The target is a TfoX N-terminal domain-containing protein from Hyphomicrobiales.

Target sequence: MGVSETAKALFDKLVHQQGDKLGVDVGKMLHADALRVAGKGFAFATGDRIVMKLPKERIDELEGEGVGERMTMGSGLKQRTMREWIAIPCDEDEACLELADEARRFVQSL

Starting nanobody, numbered sequentially along the chain: QVQLQESGGGLVQPGGSLRLSCAASGTIDSSNVLGWYRQAPGKERELVASILSDGSTKYAESVEGRFTISRDNVKNTLYLQMNSLKPEDTAMYYCRDLYTNSWGQGTQVTVSS

Here is the predicted structure of the unmutated complex.
Amino acid sequence: MGVSETAKALFDKLVHQQGDKLGVDVGKMLHADALRVAGKGFAFATGDRIVMKLPKERIDELEGEGVGERMTMGSGLKQRTMREWIAIPCDEDEACLELADEARRFVQSL
Amino acid sequence: QVQLQESGGGLVQPGGSLRLSCAASGTIDSSNVLGWYRQAPGKERELVASILSDGSTKYAESVEGRFTISRDNVKNTLYLQMNSLKPEDTAMYYCRDLYTNSWGQGTQVTVSS
């Protein structure tokens, strides 16, 4: 399961948006290119989605609004939910751009 | 590994123009995000312009309308056309590949009467 062309294009827009912010670079996370701040990953693409790190309560709100879903790992009965990672469909361009800035700030505060 | 090399800097009068070039010694991936940055004496390095593979651009407010970034994927070259130059544009200019965090060595632009 790689990264779709659409998700890659949106991730390039995120790199374009965030790349001049203090401490931001691109690096590897789980074998994917990820946006990082001070070496800590806050966004990456997988499949048709952009995955971002946000506070648990913020992700609760976003799921309730239908913006995205908590990231899951594994399949079937071994599937588990990542508490601080939300996956957002790559056709949600505006949401991804706004939330990437929020994710950077969250990770920068840790 | 991509190596980047800037050229085209120099001394120019206010109101003049220069065109900077950045050549890659490897292949610039068409999906890369490329940019021009500058650093004036005593200041931090700042973004001047960046360009996505789809041609979308972003400019610093101080240069918008005066500078144009472009790329030639056949020649693996990034350009910065600088018009209506001001003394405030005096700086060392660097090209950068945002994905690899690769930088060139820089080319000096000096705008002075």

All structures and binding outcomes here are computed predictions, and none has been checked by experiment.

## Design 1: S53K + K58L + Y99F

This triple mutation underperforms the starting nanobody in silico. In the starting model, the binder's CDR2 grazes target D12 with S53 and leans on target H16 with K58. In CDR3, Y99 nestles against target F11, V15, V26 and D33 and hydrogen-bonds to D12.

The variant cannot be placed reliably on the target. Phenylalanine lacks tyrosine's hydroxyl, so the bond to D12 is a plausible casualty, but either CDR2 mutation could also be responsible.

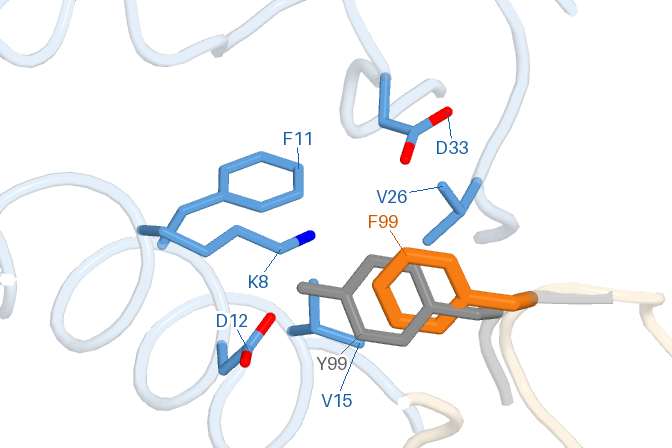
Y99F with target F11, D12, V15, V26 and D33, showing the old side chain in gray, the new one in orange and the target's residues in blue. The close-ups each come from a single predicted structure, whose polar contacts are dashed; some don't hold up in repeat predictions, and the text doesn't count them.

## Design 2: S50N

S50N alone also underperforms the start. The binder's S50, in CDR2, hydrogen-bonds to target H16, and with asparagine there the binding mode becomes uncertain. Asparagine can form hydrogen bonds too, so the trouble may be its greater length in a space that suits serine.

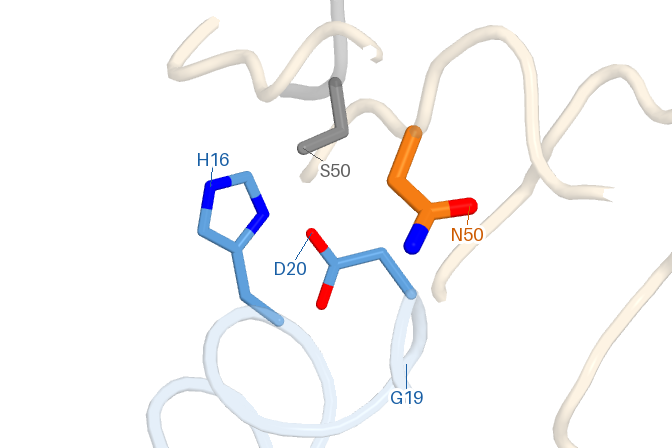
S50N beside target H16, G19 and D20.

## Design 3: V33M + K58Y + Y99M

Together, these mutations underperform the start. The binder's V33, in CDR1, rests on target D12 and V15, so this design alters that contact along with those of K58 and Y99. No dependable complex emerges. Flexible methionines may fit less snugly than a compact valine and a flat ring, though the effects cannot be separated.

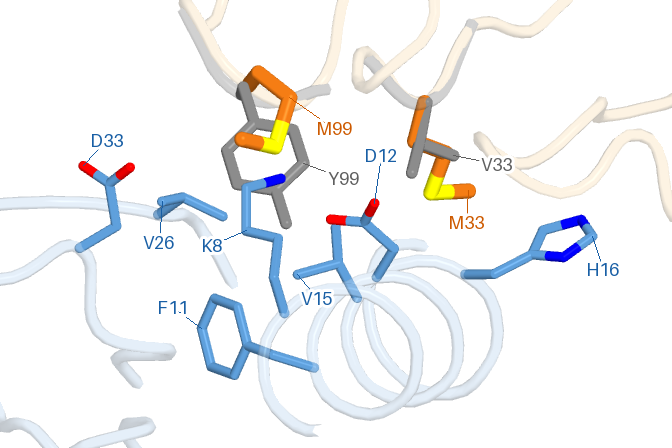
Y99M and V33M, overlaid on the earlier design's pose, with target F11, D12, V15 and H16.

## Design 4: L98V

Shortening a CDR3 side chain with L98V gives a design that underperforms the start. The binder's L98 makes a hydrophobic contact with target V15, while the variant has no trustworthy placement. Valine is nonpolar too, but may be too short to reach.

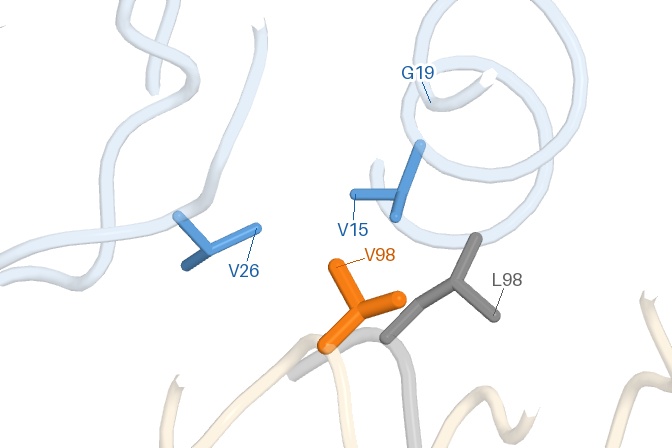
L98V near target V15, G19 and V26.

## Design 5: R96Y

With R96Y, the nanobody again underperforms the start. R96, in CDR3, donates a hydrogen bond to the backbone of target G19. The prediction settles on no clear arrangement for the tyrosine variant, perhaps because a rigid, neutral ring cannot reproduce arginine's flexible reach and charge.

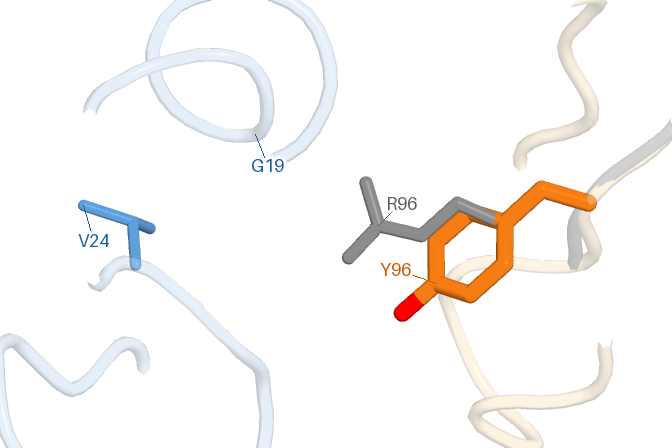
R96Y, overlaid on the earlier design's pose, with target G19 and V24.

## Design 6: L52M

L52M performs on a par with the start and is not kept. In CDR2, the binder's leucine touches target D12, and methionine extends that contact to K13 and H16. Meanwhile, the hydrogen bond to the target's G19 backbone passes from binder R96 to framework residue Y37. Touching more of the target does not necessarily improve a design.

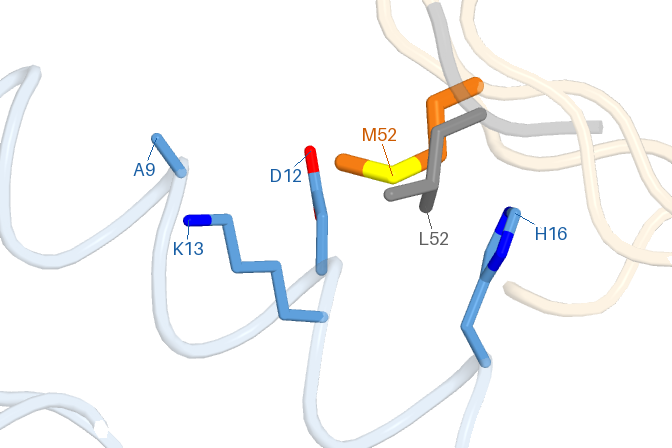
L52M alongside target A9, D12, K13 and H16.

## Design 7: S31I + K58L + Y99S

This combination underperforms the start, which is still the running best. The binder's S31, in CDR1, only skims target K8 and D12, whereas K58 and Y99 are more closely engaged. The variant's position is too uncertain to read new contacts from. Losing the large ring at 99 is the obvious suspect, but the mutation is not tested alone.

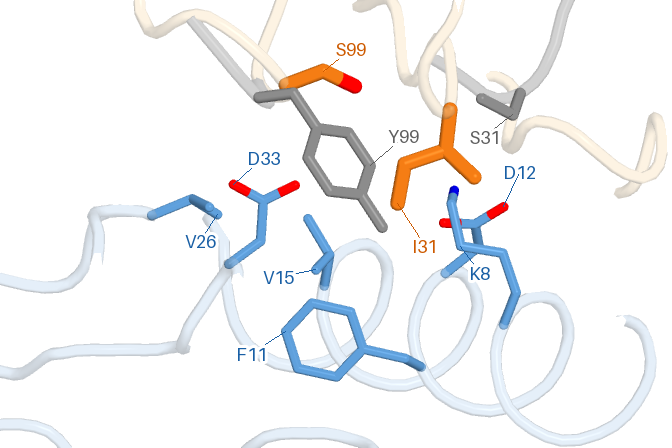
Y99S and S31I, overlaid on the earlier design's pose, with target K8, F11, D12 and V15.

## Design 8: N32D + S56T + L98F

These mutations outperform the start by a wide margin in silico, and all three enter the new running best. Where binder L98 touched target V15, F98 covers both V15 and G19. Glycine has no side chain, so it leaves an open patch of helix that a broad ring can lie against.

In CDR1, position 32 makes no lasting contact before or after, and T56 in CDR2 merely brushes target H16. That makes F98 the likeliest contributor, although this design cannot establish it.

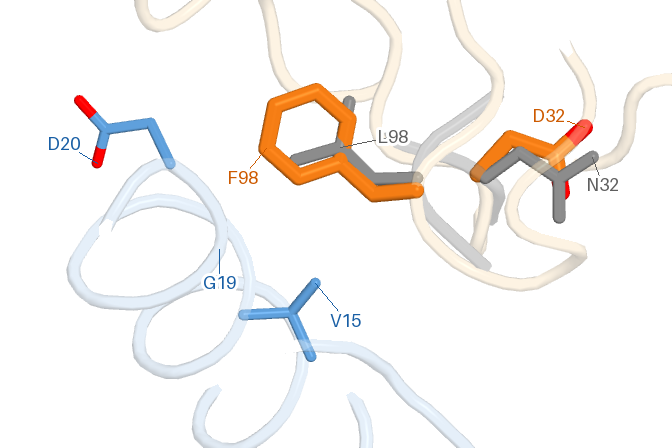
L98F and N32D with target V15, G19 and D20.

## Design 9: T57A

Adding T57A outperforms the running best, and the mutation is carried forward. Threonine and alanine at this CDR2 position both make only glancing contact with target H16, so the contacts do not explain the gain.

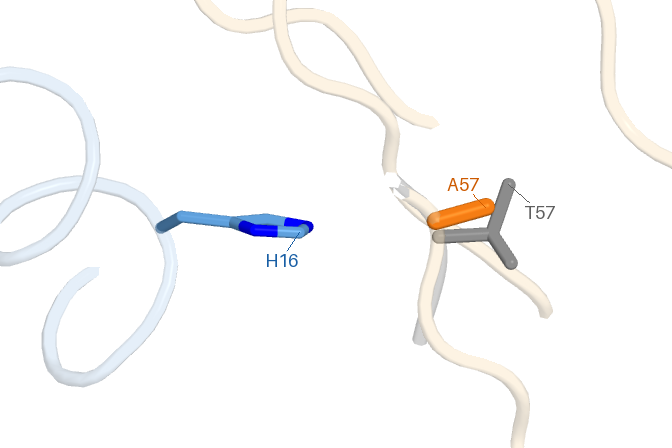
T57A near target H16.

## Design 10: S31I + K58Y

The pair S31I + K58Y outperforms the running best, and both are kept. Binder Y58 stays against target H16, giving up the hydrogen bond that K58 had by now formed to its backbone. A tyrosine ring may be a better partner for histidine's flat side chain. I31 loses serine's contact with target K8.

Elsewhere, binder D32 gains a salt bridge to target K8 but approaches the like-charged D12, and binder R96 pairs with target D20. The binder also loses L47's contact with D20, along with L52's contact and S50's backbone hydrogen bond to H16. Both mutations appeared earlier in underperforming designs that also replaced Y99, a reminder that a poor combination says little about each member.

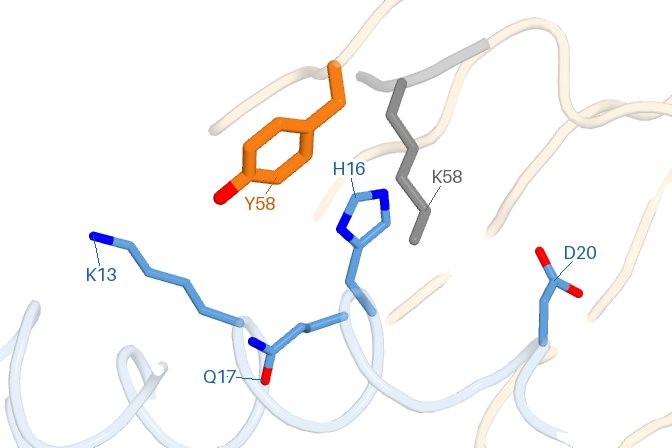
K58Y among target K13, H16, Q17 and D20.

## Design 11: D32R

Reversing a CDR1 charge with D32R outperforms the running best and takes its place. The binder's aspartate was attracted to target K8 but sat uncomfortably near target D12. Arginine lies along both and forms a salt bridge with D12.

Turning repulsion into attraction probably explains the gain, which comes even though binder V33 slips off target V15 and binder Y99 loses a hydrogen bond to K8.

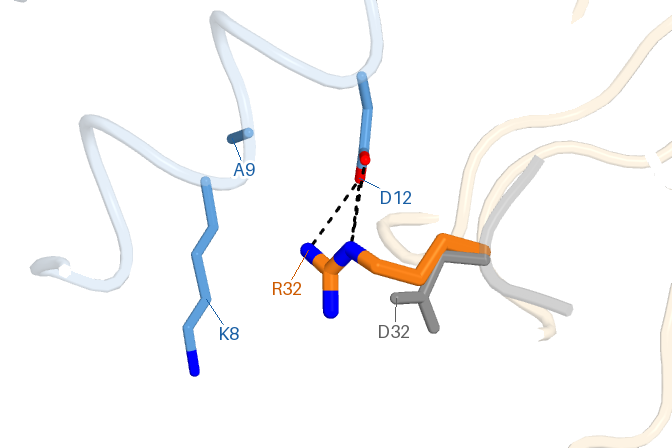
D32R facing target K8, A9 and D12.

## Design 12: Y58K + F98L

Restoring two starting residues with Y58K + F98L underperforms the running best by a large margin. Binder K58 looks well connected, touching target H16, hydrogen-bonding to its backbone and forming a salt bridge with target D20. L98 still reaches target V15 and G19 but loses phenylalanine's contact with H16.

Binder V33 and S50 recover earlier contacts, while S53 loses a hydrogen bond to target D12. The aromatic rings seem to be worth more than the added polar interactions, though their individual shares are unknown.

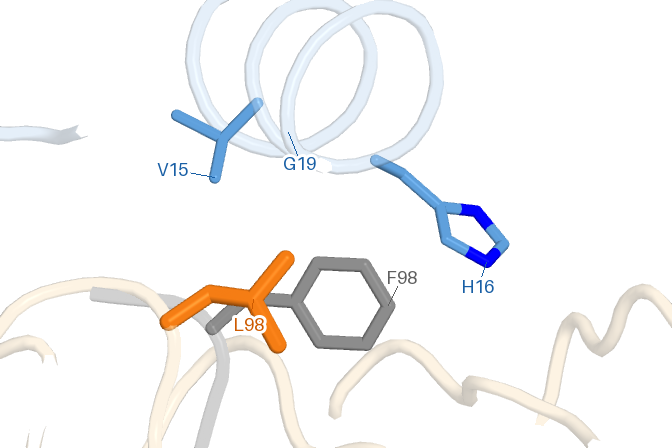
F98L against target V15, H16 and G19.

## Design 13: V33F + L52E

V33F + L52E underperforms the running best severely. Beforehand, binder V33 and L52 both sit against target D12 and H16, with L52 also reaching K13. Afterward, no convincing docked arrangement is found. Phenylalanine may crowd a spot sized for valine, and glutamate would bring negative charge close to D12. Either could disrupt the fit.

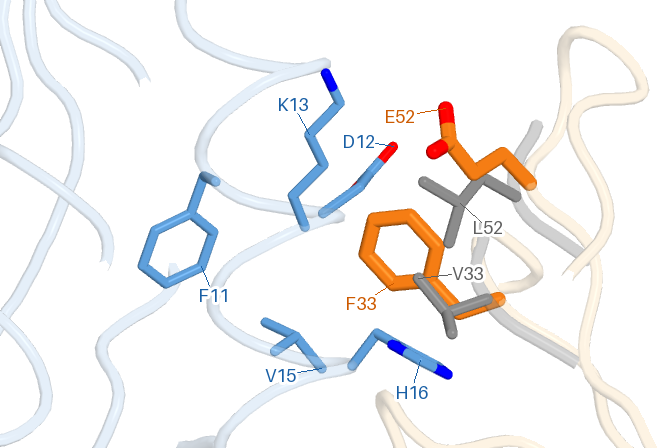
L52E and V33F, overlaid on the earlier design's pose, with target D12, K13, V15 and H16.

## Design 14: F98M + Y99R

Changing these CDR3 neighbors yields a design that greatly underperforms the running best. Binder M98 keeps target H16 and G19 but lets go of V15, which binder V33 now touches. R99 forms salt bridges with target D12 and D33, at the expense of tyrosine's fit against F11, V15 and V26. Charge pairing apparently cannot make up for leaving that hydrophobic patch poorly covered.

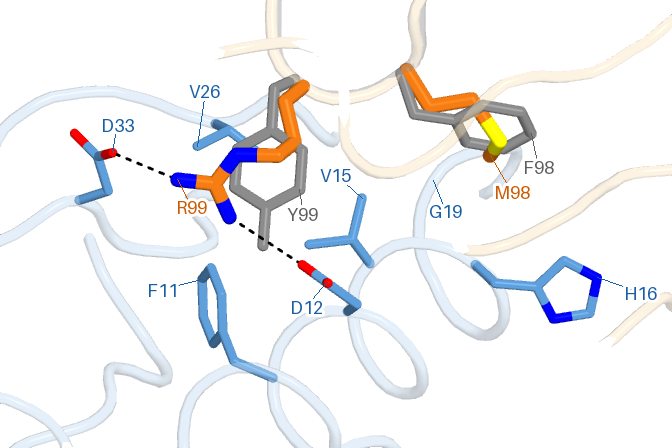
Y99R and F98M with target F11, D12, V15, H16, G19, V26 and D33.

## Design 15: Y58G

Removing a side chain with Y58G underperforms the running best. Glycine cannot maintain tyrosine's contact with target H16, and binder R32 also comes away from target K8. This single mutation supports a useful role for the ring at 58, although glycine may also loosen the backbone.

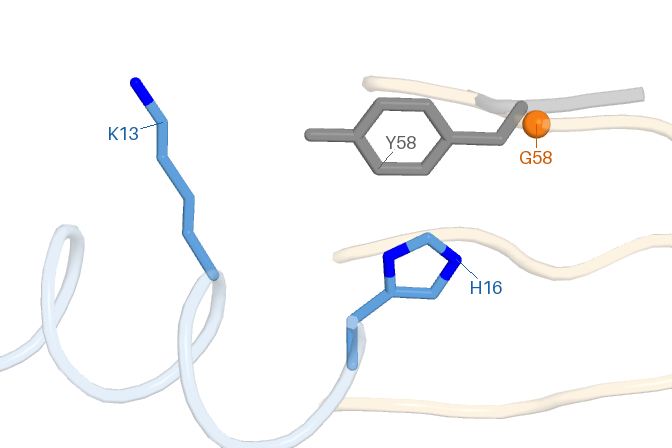
Y58G beside target K13 and H16.

## Design 16: Y99H

Y99H swaps one ring for another and underperforms the running best. The binder's histidine retains the hydrogen bond to target D12 and the contacts with F11 and V15, but no longer reaches V26 or D33. Tyrosine's value therefore seems to depend on its size as well as its hydrogen bonding.

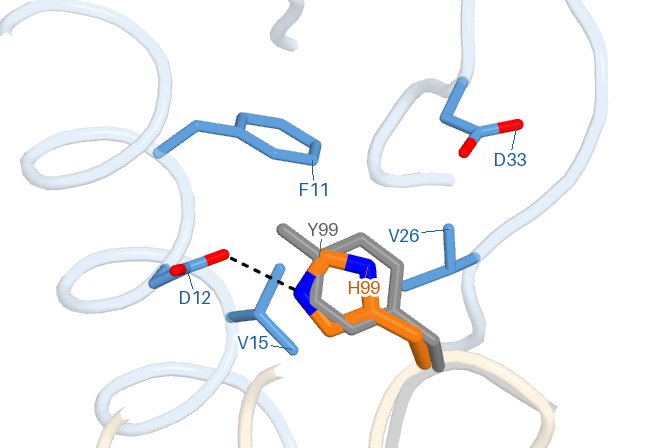
Y99H among target F11, D12, V15, V26 and D33.

## Design 17: R32N + L52M

With R32N + L52M, the design underperforms the running best. Binder N32 hydrogen-bonds to target K8 but cannot supply arginine's salt bridge to D12. M52 touches target D12 and H16 without leucine's contact to K13, and binder V33 loses H16. Since L52M was neutral in an earlier background, the missing arginine is the more likely cause.

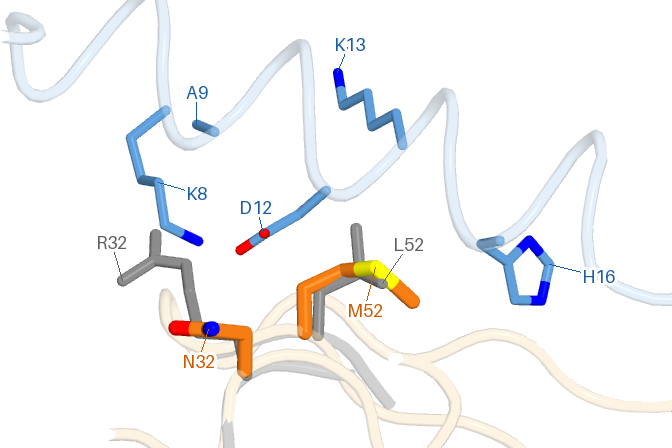
R32N and L52M with target K8, D12, K13 and H16.

## What this target wants

Design 11 is the best overall. It carries S31I + N32R + S56T + T57A + K58Y + L98F, far outperforms the start in silico and has a confidently predicted interface.

Final sequence: QVQLQESGGGLVQPGGSLRLSCAASGTIDSIRVLGWYRQAPGKERELVASILSDGTAYYAESVEGRFTISRDNVKNTLYLQMNSLKPEDTAMYYCRDFYTNSWGQGTQVTVSS

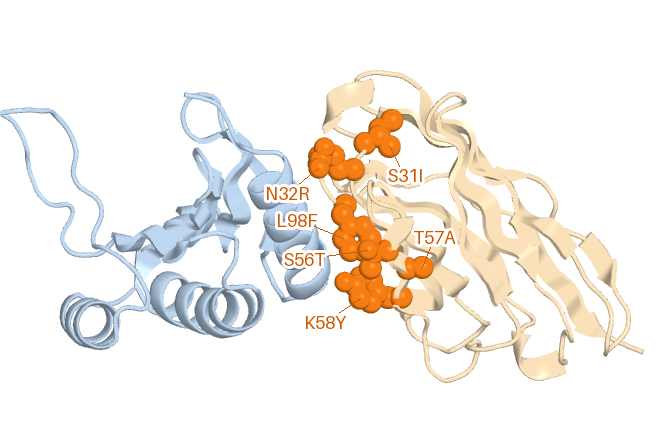
The whole final complex, with the target in pale blue, the binder in pale orange and the side chains that differ from the start as orange spheres.

The predictions favor a binder that lays aromatic rings along the target helix running from K8 to G19. Tyrosine at binder position 99 covers target F11, V15, V26 and D33 while hydrogen-bonding to D12, and every design that replaces it underperforms. Phenylalanine at 98 spans target V15, H16 and G19, and tyrosine at 58 also meets H16.

Around those rings, the models favor well-placed polar groups. Binder R32 forms a salt bridge with target D12, and binder R96 pairs with target D20 while bonding to the G19 backbone. The binder's S50, S53 and Y37 hydrogen-bond to target H16, D12 and D20, respectively. Modest nonpolar side chains complete the fit against D12 and H16, with valine at binder position 33 and leucine, or possibly methionine, at 52. Alanine at 57 is favored for reasons the contacts leave open.

The predictions argue against negative charge near target D12, against trading the rings at 58, 98 and 99 for smaller or more flexible side chains, and against added bulk at 50 or, less certainly, 33. New salt bridges do not rescue the designs that give up those rings, so the favored approach is to preserve the aromatic contacts and match the charges around them.